# Interface mutations in a nanobody against a bacterial small heat shock protein

The target was a bacterial small heat shock protein: MEEMPMNYIKISLDDEITETAREFEKTIDDMFHMINSGYSVSQRTWRPQMDIYESPDRLIIFAEMAGVKREHIHLEISSRTVKVYGRRTTGAGIGNARYHLAEIPFGYFERSLVLPAPIDTDSAEAVYADGLLEIRMTKLPLSKVHKIMFQHR

Starting nanobody, numbered sequentially along the chain: EVQLVESGGGLVQPGGSLTLSCAASGSISSIRRMAWYRQAPGKKRELVAEIYRSEVATYMDSVKGRFTISRDNAKNSVYLQMNSLRAEDTAVYYCAAYLTRLFDPGNLHWGQGTLVTVSS

The two are predicted to dock like this:
């Protein structure tokens, strides 16, 4: 009642602009990504484990993110890339503990994947349940690819 | 709130054709995906075809080549052209709309359904 589960995932489609725009903007994004991923002296960035599945019509990504709040998950999706980023917060009181084994990462996360086939960014949808993020994308049909190629001639 | 109204169902002979229509109304400037589902008696509801605002469409295997989904984004309407109909296509056909990029059953809006009966 009070909470419709906010299973929505914020999705960015920057590449609708940049794919038609220029490799120049992609170069800027790559530089920004390199800066963000390289050297956070005060924070560690972890990378969620992920699978990419391909069927005839779709690409599906699963990312394991147990303990991440839905509102802290962000997606940026282009025709050939997916970036997942956000943060996993710890529970109360962990700061006063002594670890004997500490393998579960927390804090900021980020992972970028190059897709094995181009996708329709308008079709990108996600669901987050039980600590598992699922991203579904429909591949661009061959007819749209052929039409673009013929128009370029 | 989004309301979906289907039309175009009816009785048709095997090999015949029908066109289903669905019009969406309400607060709807942002419908992203529209789809047709069907449910035969005693069976689970299954996705028949879906179409995005980009007009990219996908189909279940058994209807490829026979059915064509299309949409009019200005009218927020979706259509299903059904050709070469078979007895196994008999079902209640439901229009569905997805307003957000959340693929969660709770974010799906349904119409009331339109019956298609294919019999000789």
């Amino acid at each position: 009642m009070e909470e419709m589960p906010m299973n929505y995932i914020k999705i960015s489609l920057d590449d609708e602009i940049t794919e038609t725009a220029r490799e120049f903007e992609k170069t800027i994004d790559d530089m920004f990504h390199m800066i963000n991923s390289g050297y956070s002296v005060s924070q560690r960035t972890w990378r969620p484990q992920m699978d990419i599945y391909e069927s005839p019509d779709r690409l599906i990504i699963f990312a394991e993110m147990a303990g991440v709040k839905r509102e802290h998950i962000h997606l940026e999706i282009s025709s050939r890339t997916v970036k997942v980023y956000g943060r996993r917060t710890t529970g109360a009181g962990i700061g006063n503990a002594r670890y004997h084994l500490a393998e579960i990462p927390f804090g900021y996360f980020e992972r970028s994947l190059v897709l094995p086939a181009p996708i329709d960014t308008d079709s990108a949808e996600a669901v987050y349940a039980d600590g598992l993020l699922e991203i579904r994308m429909t591949k661009l049909p061959l007819s749209k690819v052929h039409k673009i190629m013929f128009q370029h001639r | 709130e989004v309301q979906l109204v289907e039309s175009g169902g009816g009785l048709v002979q095997p090999g015949g054709s029908l066109t289903l229509s669905c019009a969406a109304s309400g607060s709807i400037s942002s419908i992203r995906r529209m789809a047709w589902y069907r449910q035969a008696p005693g069976k689970k509801r299954e996705l028949v075809a879906e179409i995005y605002r980009s007009e990219v469409a996908t189909y279940m295997d058994s209807v490829k080549g026979r059915f064509t989904i299309s949409r009019d984004n200005a009218k927020n309407s979706v259509y299903l052209q059904m050709n070469s109909l078979r007895a196994e296509d008999t079902a209640v056909y439901y229009c569905a709309a997805y307003l957000t990029r959340l693929f969660d059953p709770g974010n799906l809006h349904w119409g009331q359904g339109t019956l298609v009966t294919v019999s000789s």

All structures and changes in binding came from computation, not measurement.

## The acidic patch and its flanks

The first candidate combined R33N and F103Q. Binder R33, in CDR1, had formed a salt bridge with target E125, while F103, in CDR3, lay against target E125 and R136 and shared a backbone hydrogen bond with A126. The result was a far looser predicted binder than the starting design, which remained the incumbent. No reliable pose emerged, possibly because E125 had lost its countercharge.

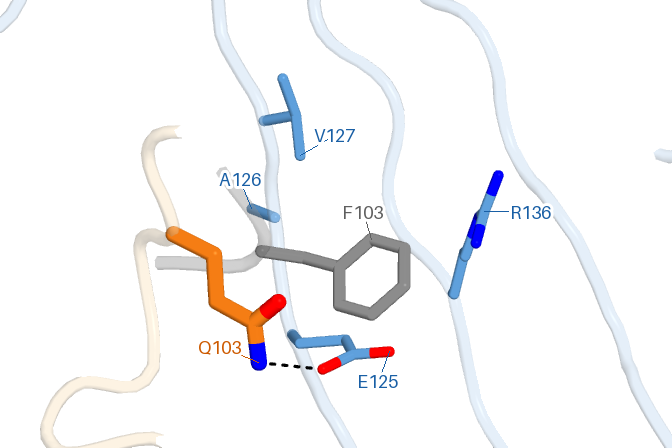
Binder F103Q, with the old side chain in gray, the new one in orange, and target E125, A126, V127 and R136 in blue. These views use one predicted model apiece and draw its polar contacts as dashes; the text follows the consensus of the predictions, so the two can differ.

R32G and S54M replaced an arginine paired with target D122 and a serine hydrogen-bonded to target D120, D122 and K144. Together they made predicted binding much weaker. The complex could not be modelled confidently; lost charge pairing and crowding at binder position 54 were both plausible causes.

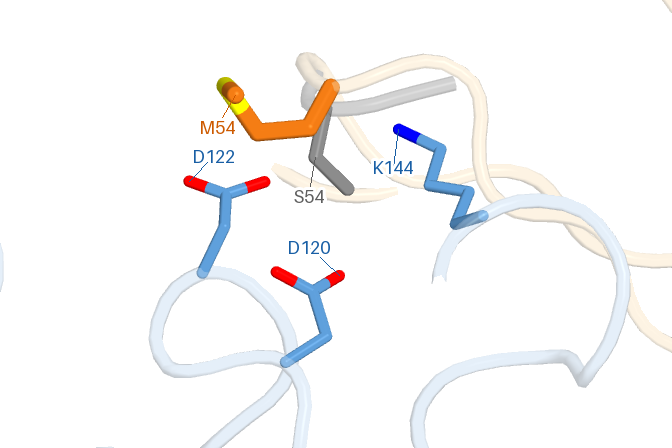
S54M laid onto the earlier pose, beside target D120, D122 and K144.

F103A removed the ring that rested on target E125 and R136. Put simply, the nanobody was predicted to stick more tightly, and this candidate became the incumbent. Alanine kept the E125 contact and the backbone bond to target A126, while binder D104 gained a salt bridge with target R70. The smaller residue may have let CDR3 settle better, although binder R33 now lay near the like-charged target R136.

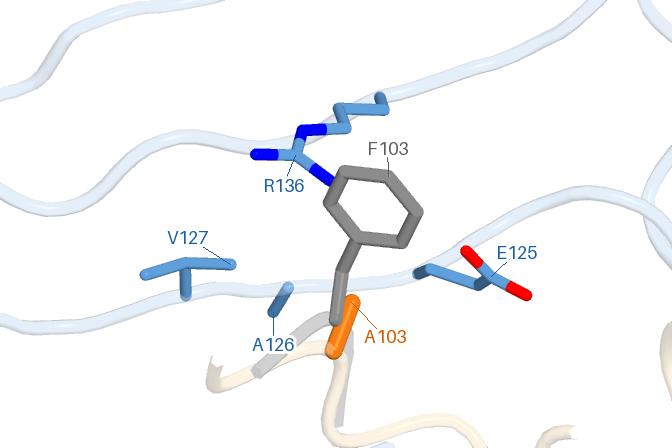
F103A with target E125, A126, V127 and R136.

R33E reversed the charge facing target E125, and L102V shortened a side chain touching target L13. Relative to the incumbent, the pair greatly weakened the modelled association. No dependable pose was found. Repulsion between the two glutamates was a likely cause, though neither mutation was tested alone.

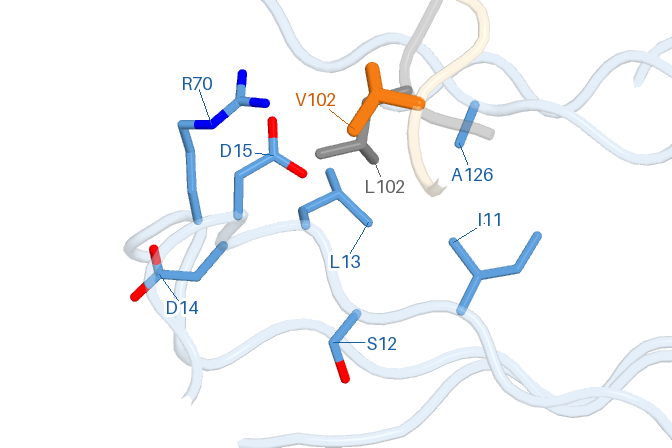
L102V superimposed on the earlier pose, near target I11, L13, R70 and A126.

R32I and D104L put hydrophobic residues in place of those bridging to target D122 and R70, respectively. The incumbent was predicted to remain much the better binder. The candidate had no trustworthy pose, consistent with giving up two salt bridges at once.

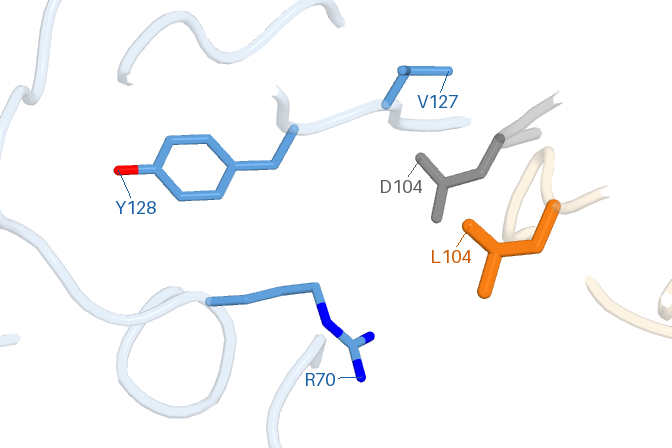
D104L with target R70, V127 and Y128.

## The CDR3 tip and the CDR2 edge

The next candidate carried Y59N and R101H. Binder Y59 had no stable target contact, whereas R101 hydrogen-bonded to the target backbone at T121, D122, A124 and A126. The resulting nanobody was a looser predicted binder than the incumbent. Histidine kept the bonds to A124 and A126 only, and binder R32 lost its salt bridge with target D122. Arginine's reach and multiple donors probably suited this run of backbone carbonyls better, although Y59N may have contributed.

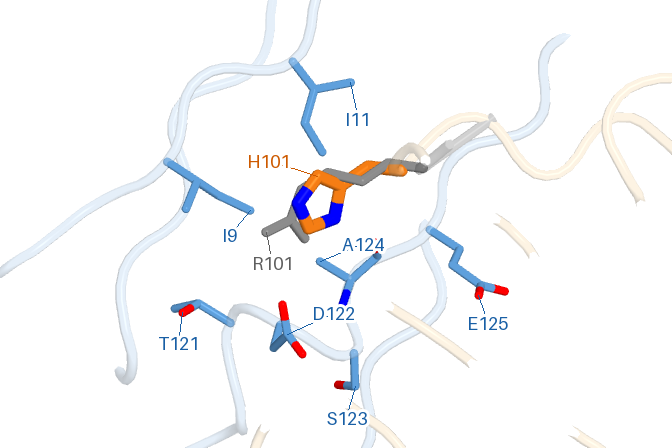
R101H with target I9, I11 and T121 through E125.

S54T added a methyl group to the serine bonded to target D120, and L102M changed the residue resting on target L13. The mutations made computed binding weaker. Both contacts survived, but binder position 54 lost its backbone bond to target D122, and binder T58 its bond to target R58. The branched threonine may have displaced CDR2.

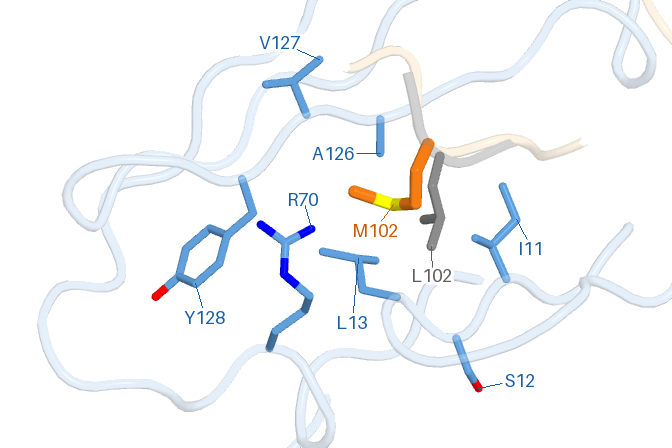
L102M among target I11, L13, R70 and Y128.

Y98S replaced a tyrosine with no persistent target contact, and D104P removed the partner of target R70. In short, the binder was expected to hold on far less tightly. Its placement was uncertain; proline may have distorted CDR3 besides eliminating the salt bridge.

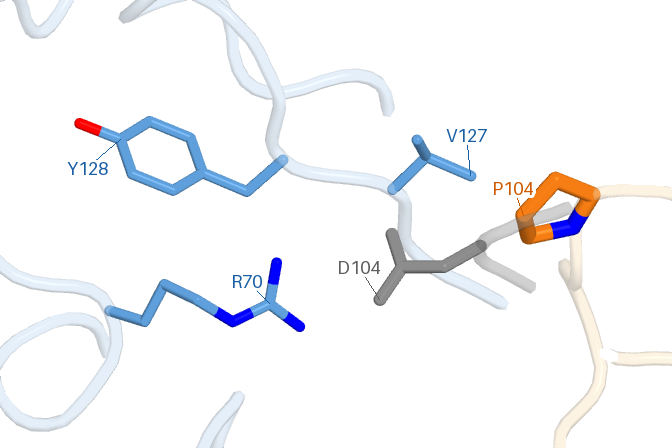
D104P laid onto the earlier pose, beside target R70, V127 and Y128.

T58S trimmed a threonine that touched target D57 and hydrogen-bonded to target R58. Compared with the incumbent, it weakened the predicted association. Serine kept the hydrogen bond but lost the D57 contact, suggesting that the methyl group supplied useful packing. A new salt bridge from binder R53 to target D122 apparently did not compensate.

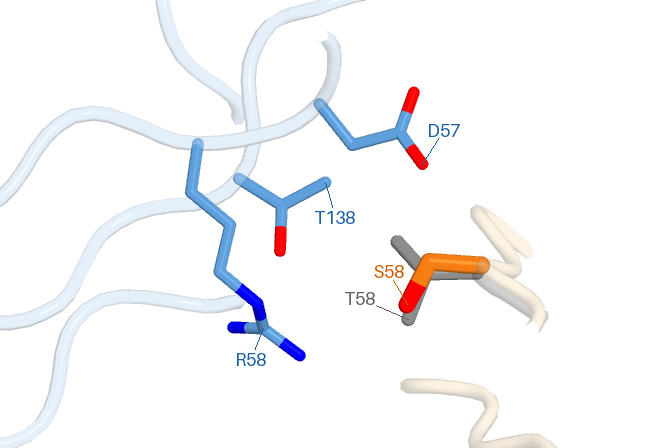
T58S with target D57, R58 and T138.

V56L lengthened a valine nestled against target D120, T138, P141 and K144, while L102W enlarged the leucine on target L13. With both in place, the incumbent was outperformed in predicted binding, and both were carried forward. Binder L56 lost the K144 contact, but W102 spread across target N7, I9, R70, A126, V127, Y128 and L133. Covering this largely hydrophobic surface may have helped, although the candidate did not separate the two mutations.

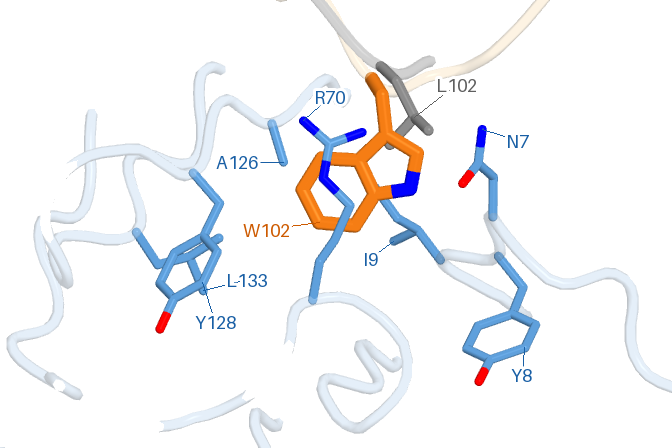
L102W among target N7, I9, R70, A126, Y128 and L133.

## The surface around target E125 and D120

Y98R was evaluated next, at a position that lacked a steady target contact. The resulting nanobody was predicted to bind about as tightly as the incumbent, which was retained. Binder R98 formed a salt bridge with target E125 as binder R33 lost its own, so one arginine seemingly just stood in for another.

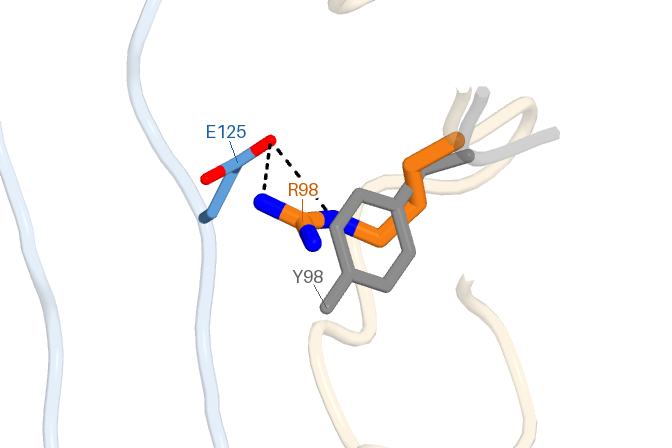
Y98R with target E125.

Y98R was then paired with W102L, which removed the ring lying across target A126, V127 and Y128. This made predicted binding little different, and the incumbent stayed. Binder R98 again took over target E125, while L102 touched target L13 and D15. Tryptophan thus showed no clear advantage in this background, which its broader contacts did not explain.

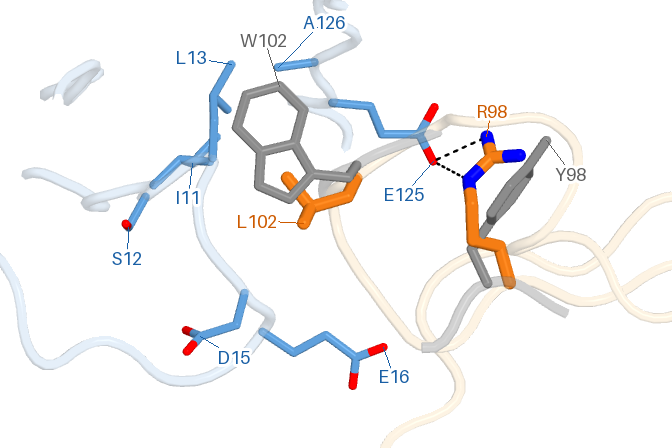
W102L and Y98R near target L13, D15, E125 and A126.

S54D introduced an acid where serine bonded to target D120 and D122, and A103K a long base where alanine met target E125 and A126. Simply stated, the nanobody was predicted to stick far less tightly. No pose was well supported. Aspartate was probably repelled by the neighbouring acids, and lysine may have been too large for its site.

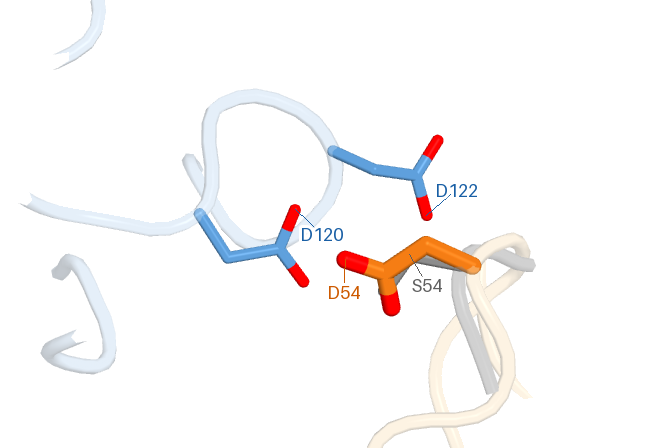
S54D overlaid on the earlier pose, beside target D120 and D122.

R33Q neutralized the partner of target E125, while S54Y placed a ring at the serine contacting target D120 and D122. Against the incumbent, they sharply weakened the computed association. Without a reliable pose, the lost salt bridge and steric crowding were only possible explanations.

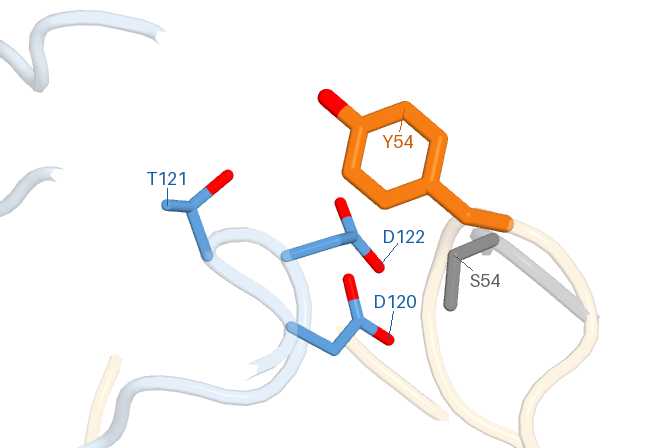
S54Y laid onto the earlier pose, near target D120, T121 and D122.

L56V shortened the leucine on target D120, T138 and P141, and Y98R again replaced the non-contacting tyrosine. With these mutations, the candidate was predicted to outperform the incumbent and took its place. Valine regained target K144, binder R98 displaced R33 at target E125, and binder Y52 gained a hydrogen bond to that glutamate. Because Y98R alone had been neutral, the gain pointed to a better fit of valine, at least alongside R98.

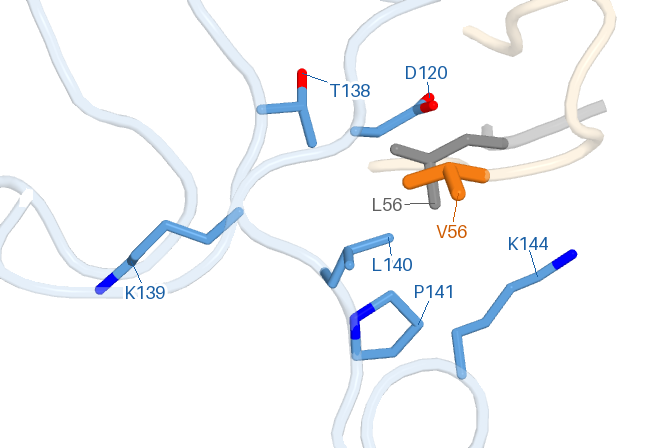
L56V with target D120, T138, P141 and K144.

Y52K replaced the ring that lay against target S123 and E125 and hydrogen-bonded to the latter. The result was a far looser predicted binder than the incumbent. Lysine only grazed S123, and the pose shifted, breaking the links from binder E50, R53 and S54 to target R58, D122 and D120, respectively. The tyrosine had probably braced CDR2 in position.

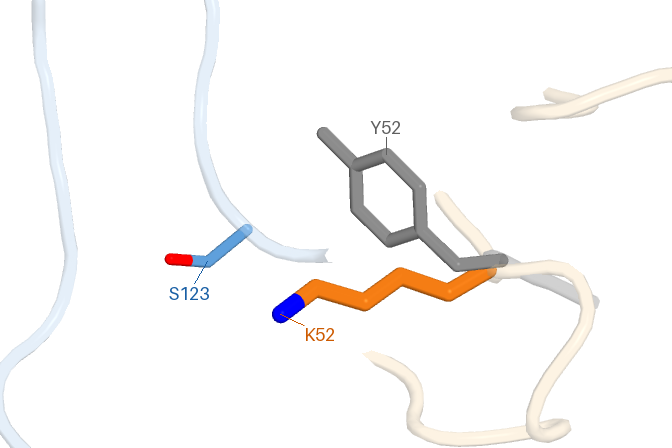
Y52K near target S123, with the old binder laid onto the new pose.

## The interface as a whole

The best design carried Y98R, L102W and F103A and was predicted to bind far more tightly than the start, through a confidently modelled interface.

Its sequence was: EVQLVESGGGLVQPGGSLTLSCAASGSISSIRRMAWYRQAPGKKRELVAEIYRSEVATYMDSVKGRFTISRDNAKNSVYLQMNSLRAEDTAVYYCAARLTRWADPGNLHWGQGTLVTVSS

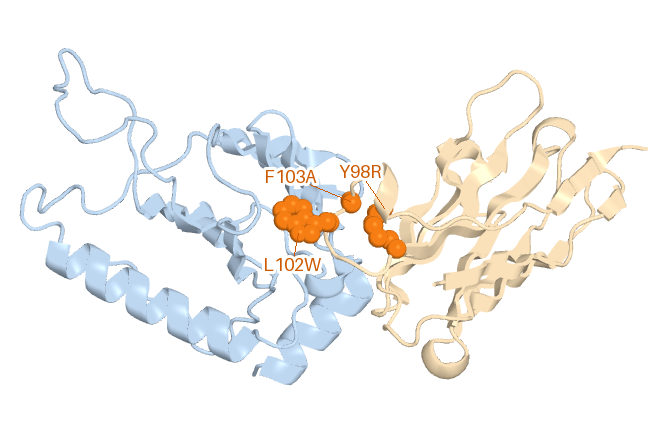
The final complex, with the target in pale blue, the binder in pale orange and side chains that differ from the start as orange spheres.

The predictions favored a binder that complemented the target's charges. Binder R32 and R53 faced target D122, and an arginine at position 98 or 33 paired with target E125. Binder E50, K64 and D104 met target R58, D57 and R70, respectively.

In CDR2, they favored tyrosine at 52, a small hydrogen-bonding serine at 54, compact valine at 56 alongside R98, and threonine at 58. In CDR3, they favored arginine at 101 to engage the target backbone and a small alanine at 103. Position 102 accepted a hydrophobic leucine or tryptophan.

The changes to avoid, mostly inferred from paired mutations, were bulk or negative charge at binder position 54, loss of the ring at 52, a shorter side chain at 101, and removal of the charges facing target D122, E125 or R70.